# Designing an antibody Fv against an Aspergillus UBX domain-containing protein

The target, a UBX domain-containing protein from Aspergillus: MSDRKRVIIRFDWDKFNDVNEKVINIIREDTGTDQFIVQPSYPPVYHPPPLSEDAIEKLKALDGVQLTFPDDEE

The starting Fv, numbered sequentially along each chain: VH: EVQLVQSGAEVKKPGESLKISCKGSGYSFTFELIGWVRQMPGEGLEWLGIIHVGEEDAKYSPSFQGQVTISVDKSINTAYLHWSSLKASDTAMYFCARLRKVDILNGKLIVALDPWGQGTLVTVSS VL: EIQMTQSPSTLSASVGDRVTITCRASQSIGIALAWYQQKPGKAPKLLIYKASDLESGVPSRFSASGSGTEFTLTISGLQPDDFATYYCQQQDVTSSAFGQGTKVEIK

This is the structural model for those sequences.
Amino acid sequence: MSDRKRVIIRFDWDKFNDVNEKVINIIREDTGTDQFIVQPSYPPVYHPPPLSEDAIEKLKALDGVQLTFPDDEE
Amino acid sequence: EVQLVQSGAEVKKPGESLKISCKGSGYSFTFELIGWVRQMPGEGLEWLGIIHVGEEDAKYSPSFQGQVTISVDKSINTAYLHWSSLKASDTAMYFCARLRKVDILNGKLIVALDPWGQGTLVTVSS
Amino acid sequence: EIQMTQSPSTLSASVGDRVTITCRASQSIGIALAWYQQKPGKAPKLLIYKASDLESGVPSRFSASGSGTEFTLTISGLQPDDFATYYCQQQDVTSSAFGQGTKVEIK
Repeated sequence: MSDRKRVIIRFDWDKFNDVNEKVINIIREDTGTDQFIVQPSYPPVYHPPPLSEDAIEKLKALDGVQLTFPDDEE
Repeated sequence: EVQLVQSGAEVKKPGESLKISCKGSGYSFTFELIGWVRQMPGEGLEWLGIIHVGEEDAKYSPSFQGQVTISVDKSINTAYLHWSSLKASDTAMYFCARLRKVDILNGKLIVALDPWGQGTLVTVSS
Repeated sequence: EIQMTQSPSTLSASVGDRVTITCRASQSIGIALAWYQQKPGKAPKLLIYKASDLESGVPSRFSASGSGTEFTLTISGLQPDDFATYYCQQQDVTSSAFGQGTKVEIK
């Protein structure tokens, strides 16, 4: 059973248009949905369902994507 | 209501520095994107670049990279266009405009320029 | 990098005419295209966004259409106030390219 983690996804404002479709596809493929809580800012902040480690690694590889793990106590 | 007001016309000599301003009124800049557009005499519109006011981070058209500096002072809702050393070829009308968010299409943010400042005429000659 | 090409560069017309201005993108931009009107000595004014949506306060004689790489702006029943230069623009936040403009002159 793979552990899933909550993640908050933010973007570099100048790279959002280049990378957002890839982010949405990764979330959809991993969770089965592209419907999740979005903070409507420039750029938006995504609060997807908990993601698998594989999805998190794919997101980390994207240029202009920033991840925060609210459940981590570091 | 929501307006962008630019500083007045400038007459300068080559080699002089210049900073022109674009002040927002009727609202806070904090979550705005502000763009700069050049129009040389008798010619079309040319995009210079944009600044994200909240992050104070500017991006430039490749044609203008290194030629001008775009900055903002959030405390007074004012964006700036700055030349350290003017050239005669910098003679133009300069507009600022807000990049209004109009949609997200196929995952991309779509913007339109509205409102525009009234323009600042910069003349660089001996 | 997307280039926007307008045609014609200049158009002579009379009051009451139907005029059409074309804008072509070097690559598909979907419907992410805006049109602006500019009169001499004035700032441009937004007319159309998303290829076909009229900005509030724009007269209904203005219409626009297109998607992908080909876009048109049409004025049905040209009025004296419509003699101006018109620009198309790609609506990408970080890659805003203008067409070179189309001047509509009185015949």

All structures here, and all verdicts on whether a mutation helps or hurts binding, are computed rather than measured.

## The CDR3 loops

Step 1 combines heavy L109Y with light T94I. The starting design has no reliable docked position, so neither old residue has known contacts. The predicted effect is positive. Heavy Y109 lies against target F16, Y42 and P44, and its backbone hydrogen-bonds to N17, while light I94 meets target W13 and D14. A broad ring suits aromatic and proline neighbors, and isoleucine offers the tryptophan more nonpolar surface than threonine, so either could be helping. Both are carried forward.

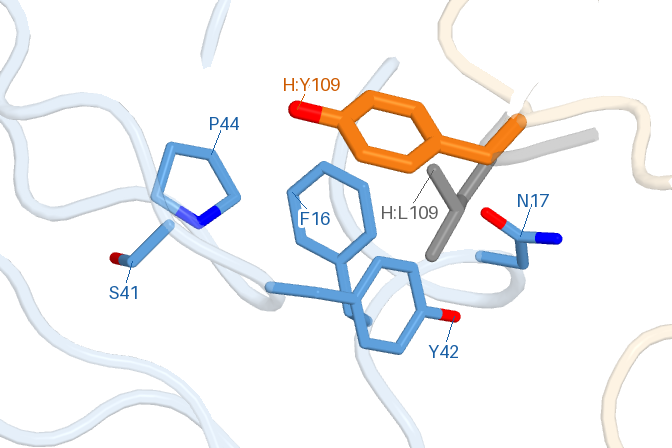
Heavy L109Y with target F16, N17, S41, Y42 and P44; close-ups show the old side chain in gray, the new one in orange and the target in blue. These views use one predicted model apiece and draw its polar contacts as dashes; the text counts only contacts that most of the models share.

## Around target W13 and Y42

Step 2 tries heavy K59W and K108T. K59 touches target W13 and forms a salt bridge with D14; K108 rests against target N17 and hydrogen-bonds to its backbone. The predicted effect is strongly negative, and the Fv no longer docks convincingly. Tryptophan cannot pair with the aspartate's charge, and threonine has little reach, though the two costs cannot be separated.

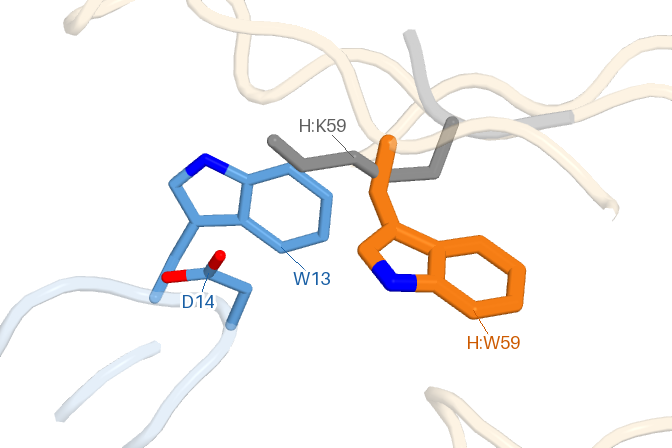
Heavy K59W beside target W13 and D14.

In step 3 the mutations are heavy L33Y and D57E. L33 contacts both target W13 and Y42, and D57 sits against W13 and hydrogen-bonds to it. Against the best design so far, the predicted effect is very negative. With no dependable placement, I can only infer a cause: tyrosine may crowd the two target rings, or glutamate's extra carbon may misplace the hydrogen bond.

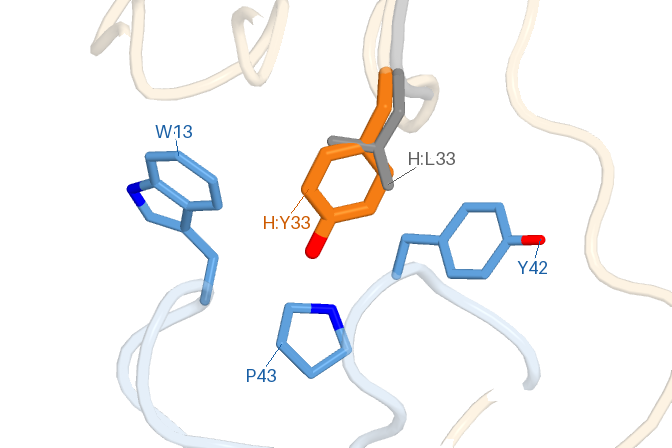
Heavy L33Y near target W13, Y42 and P43.

Step 4 pairs heavy L33Y with heavy E32Q and Y109A. E32 has no consistent contact at this stage, L33 touches target W13 and Y42, and Y109 covers F16, Y42 and P44. Together they have a large negative predicted effect and leave the binding mode uncertain. Alanine gives up the whole ring, a plausible cost, but L33Y could also be responsible.

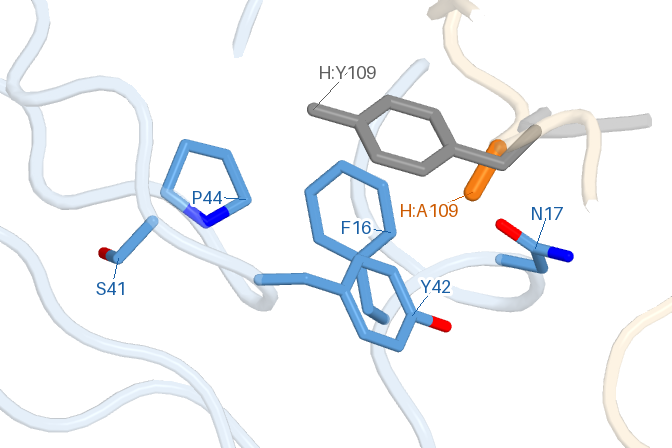
Heavy Y109A with target F16, N17, S41, Y42 and P44.

Step 5 changes two aliphatic residues, through heavy I50M and light V93G. Heavy I50 leans on target W13, and light V93 on Y42. The predicted effect is sharply negative, with no clear docking. Methionine is floppier than isoleucine, while glycine removes a side chain and loosens the loop, so both target rings may lose firm support.

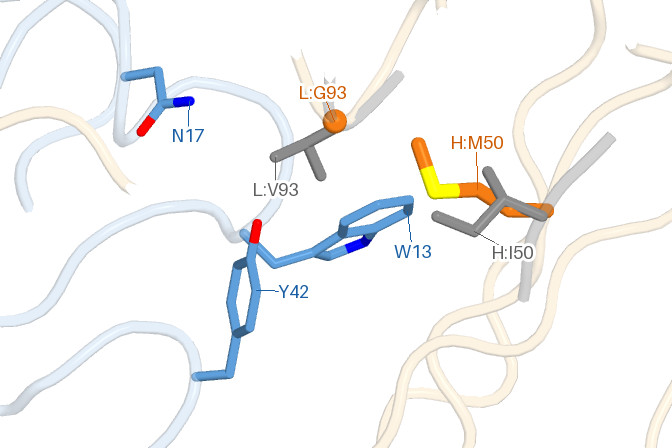
Heavy I50M and light V93G around target W13, N17 and Y42.

Next, step 6 makes heavy H52W and K108E. H52 touches target W13 and hydrogen-bonds to the backbone of Y42, while K108 engages N17. The predicted effect comes out strongly negative, and the complex is poorly defined. An indole may be too big for the histidine's place, and glutamate cannot donate a hydrogen bond as lysine does.

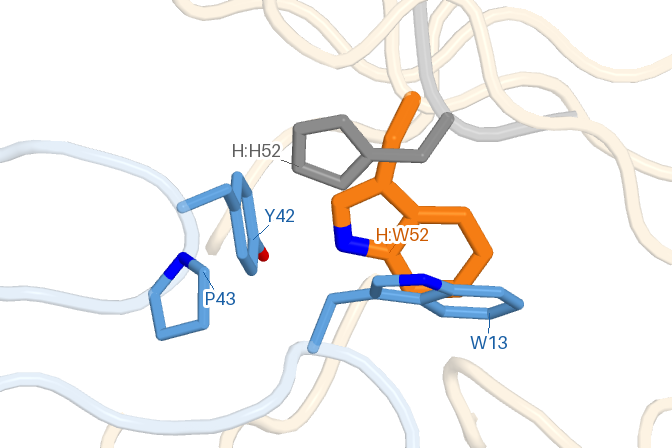
Heavy H52W next to target W13, Y42 and P43.

Step 7 brings together heavy E55N, K59H and Y109W. E55 borders target W13, K59 holds the salt bridge to D14, and Y109 lies on F16, Y42 and P44. The set has a heavily negative predicted effect, with no trustworthy contacts to inspect. Histidine is shorter than lysine and mostly uncharged, so it probably cannot keep the salt bridge. That makes it hard to judge the larger ring at 109.

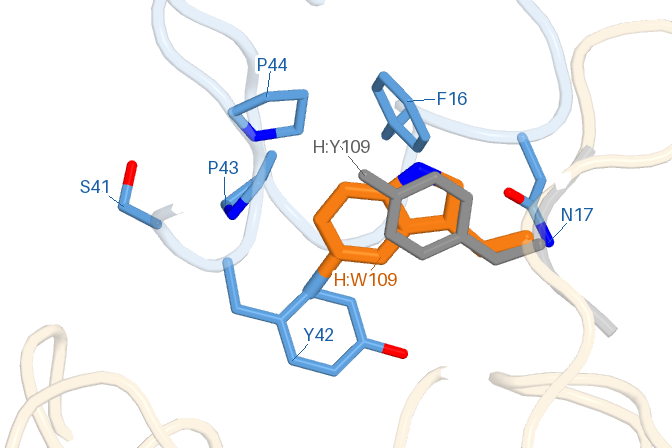
Heavy Y109W with target F16, N17, S41, Y42, P43 and P44.

## Heavy CDR3 and its neighbors

Step 8 tests heavy E55I, G107V and Y109Q. E55 touches target W13, the G107 backbone hydrogen-bonds to the helix at target N20, and Y109 covers F16, Y42 and P44. Here the predicted effect is negative, and the docking is unresolved. Glutamine lacks tyrosine's flat face, and a branched valine may hinder the loop's close approach to the helix.

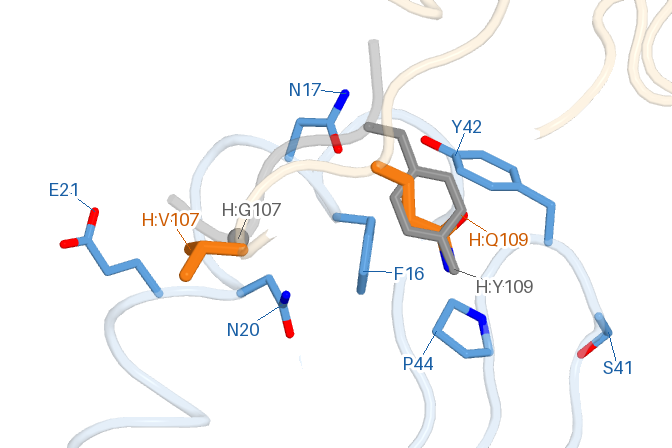
Heavy Y109Q and G107V with target F16, N17, N20, E21, S41, Y42 and P44.

Step 9 uses heavy L33I and G107E, replacing the leucine against target W13 and Y42 and the glycine bonded to N20. The pair's predicted effect is negative, with no settled orientation. Glutamate adds bulk and puts an acid near target E21. Isoleucine branches closer to the backbone than leucine, so even that conservative swap may matter.

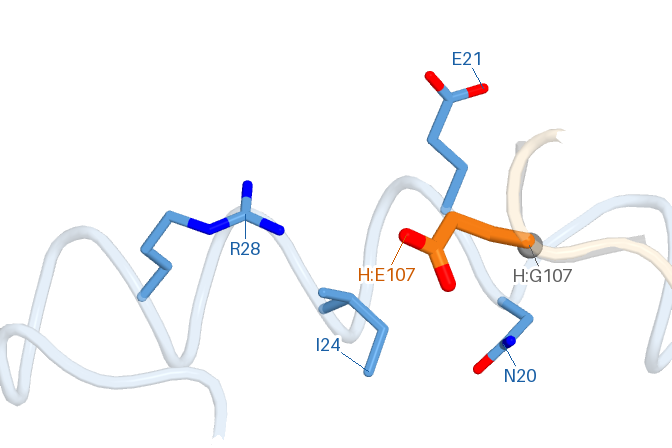
Heavy G107E near target N20, E21, I24 and R28.

For step 10, heavy L33P and Y109N join light I94S. Heavy L33 touches target W13 and Y42, heavy Y109 touches F16, Y42 and P44, and light I94 touches W13 and D14. The predicted effect is negative by a wide margin, and the Fv cannot be placed with confidence. All three mutations shrink nonpolar contact surfaces, which probably leaves the target's rings poorly covered.

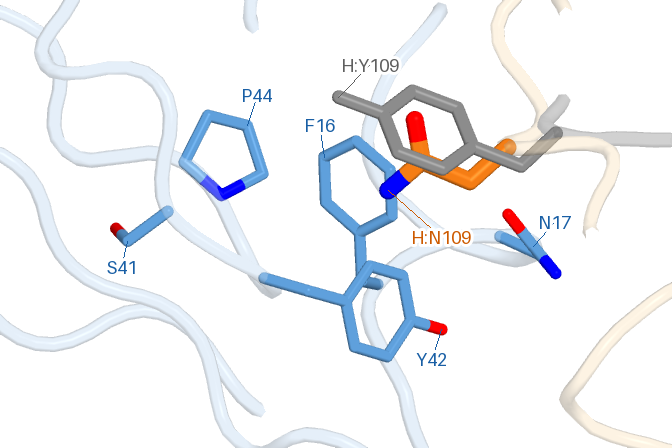
Heavy Y109N beside target F16, N17, S41, Y42 and P44.

Step 11 consists of heavy I50Y, H52Q and G107L. I50 and H52 both meet target W13, H52 also bonds to the Y42 backbone, and G107 bonds to N20. A strongly negative predicted effect follows, without a credible bound structure. Crowding at 50 or the lost ring at 52 could explain it. Valine, glutamate and leucine at 107 have now all appeared in poorer designs, which suggests little room there, although none is tested alone.

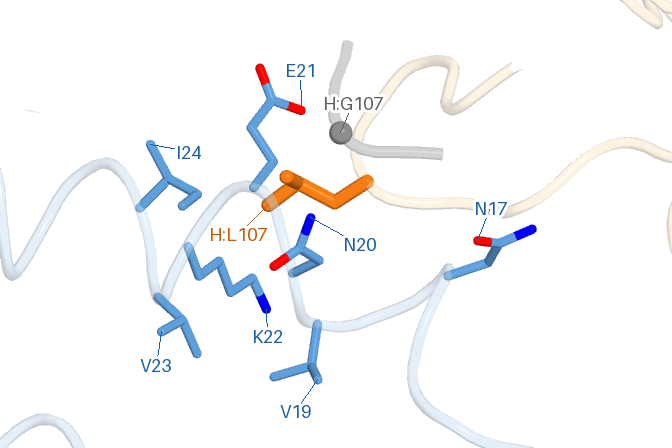
Heavy G107L, with the variant laid onto the earlier design's pose, near target N17 and V19 through I24.

Step 12 is a single mutation, heavy V111F, at a valine with no lasting target contact. Its predicted effect is strongly positive. F111 reaches target Y42, most likely because the longer, aromatic side chain spans a gap that valine leaves open. Since nothing else changes, the credit belongs to this mutation, and it becomes part of the best design so far.

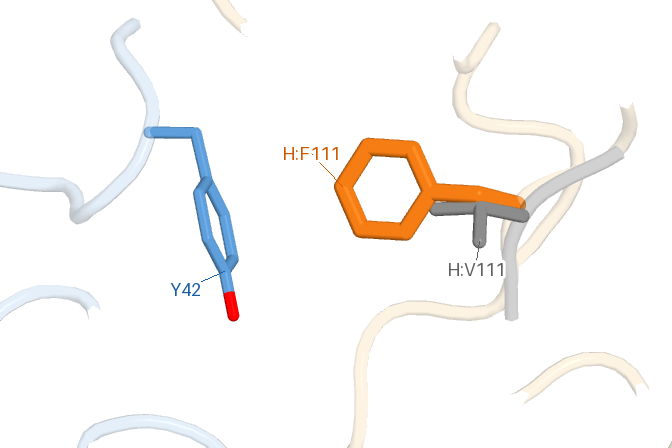
Heavy V111F beside target Y42.

Step 13 introduces heavy F31I, heavy N106R and light A32F. Heavy N106 only grazes target E21, and the other two have no regular contact. The predicted effect is positive, and all three are kept. R106 forms a salt bridge with E21, as suits a long, positively charged side chain facing an acid. Heavy I31 and light F32 still make no consistent contact, so the salt bridge is the likeliest explanation, though indirect effects remain possible.

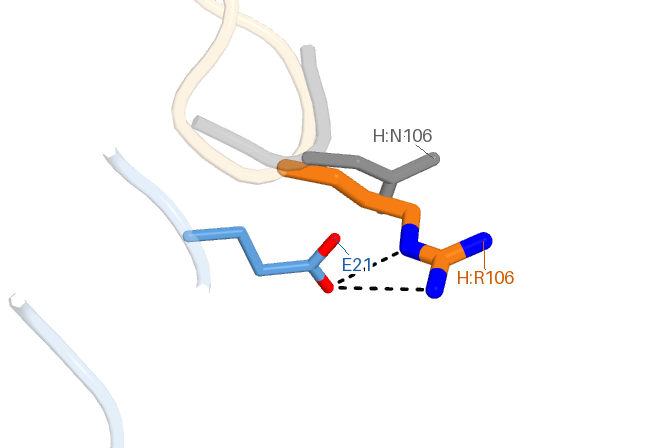
Heavy N106R next to target E21.

Step 14 applies heavy L33P, D57S and Y109H. L33 touches target W13 and Y42, D57 hydrogen-bonds to W13, and Y109 covers F16, Y42 and P44 with a backbone bond to N17. The predicted effect is severely negative. S57 and H109 keep their predecessors' partners, but P33 loses hold of both rings. Neighboring heavy E32, which in the best design so far touches target S41 and Y42 and bonds to the Y42 backbone, loses those contacts too. This points to proline distorting heavy CDR1, although the smaller side chains at 57 and 109 may contribute.

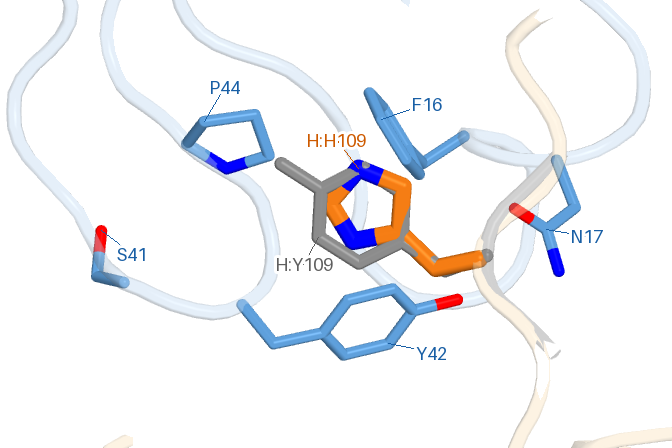
Heavy Y109H with target F16, N17, S41, Y42 and P44.

Step 15 makes heavy L99Y and K108Y. L99 has no persistent target contact, while K108 lies against target N17 and bonds to its backbone. The predicted effect is positive, so both stay. Y108 still touches N17 but lacks the hydrogen bond, and Y99 gains no consistent contact. Neither that bond nor a positive charge appears essential at 108. A ring may cover N17 better, or Y99 may brace the loop, but the contacts alone do not explain the gain.

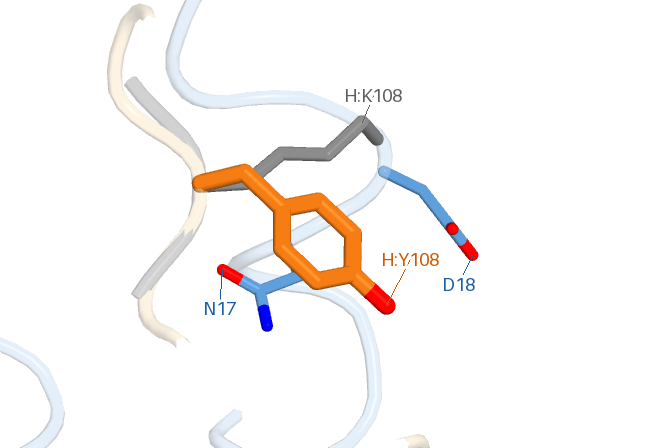
Heavy K108Y near target N17 and D18.

## The whole interface

The best design overall comes from step 15. It carries heavy F31I, L99Y, N106R, K108Y, L109Y and V111F, plus light A32F and T94I. Its interface is confidently modelled, and its predicted binding is far better than that of the start.

Final sequence: VH: EVQLVQSGAEVKKPGESLKISCKGSGYSFTIELIGWVRQMPGEGLEWLGIIHVGEEDAKYSPSFQGQVTISVDKSINTAYLHWSSLKASDTAMYFCARYRKVDILRGYYIFALDPWGQGTLVTVSS VL: EIQMTQSPSTLSASVGDRVTITCRASQSIGIFLAWYQQKPGKAPKLLIYKASDLESGVPSRFSASGSGTEFTLTISGLQPDDFATYYCQQQDVISSAFGQGTKVEIK

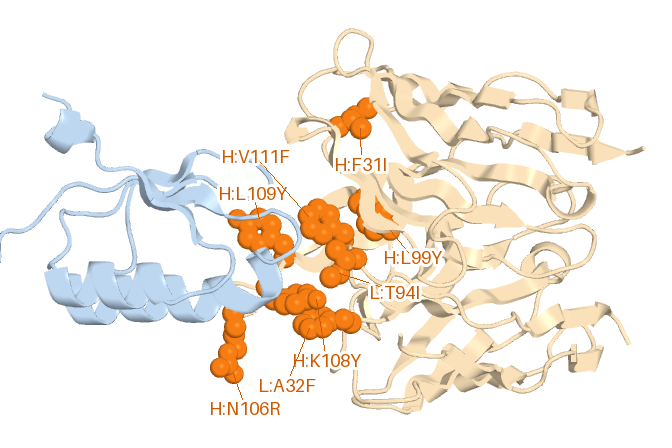
The final complex, with the target in pale blue, the binder in pale orange and side chains that differ from the start as orange spheres.

The predictions favor a binder that encloses target W13 and Y42. Around W13, that means aliphatic side chains at heavy L33, heavy I50 and light I94, with heavy H52 and E55 alongside and heavy D57 supplying a hydrogen bond. Y42 favors aromatic partners: heavy F111, the only mutation shown to help on its own, and heavy Y109, which also covers F16 and P44. Heavy E32 and H52 bond to the Y42 backbone.

At the target's acids, the predictions favor long positive side chains, with heavy K59 facing D14 and heavy R106 facing E21. Along the helix they favor glycine at heavy 107, whose backbone bonds to N20, and accept tyrosine at heavy 108 against N17.

They disfavor proline at heavy 33, extra bulk at heavy 33, 50, 52 or 107, loss of the lysine at heavy 59, replacement of heavy Y109, and trimming of light V93 or I94. Each of these warnings comes from mutations made in combination, so it is less certain than the predicted gain from heavy F111.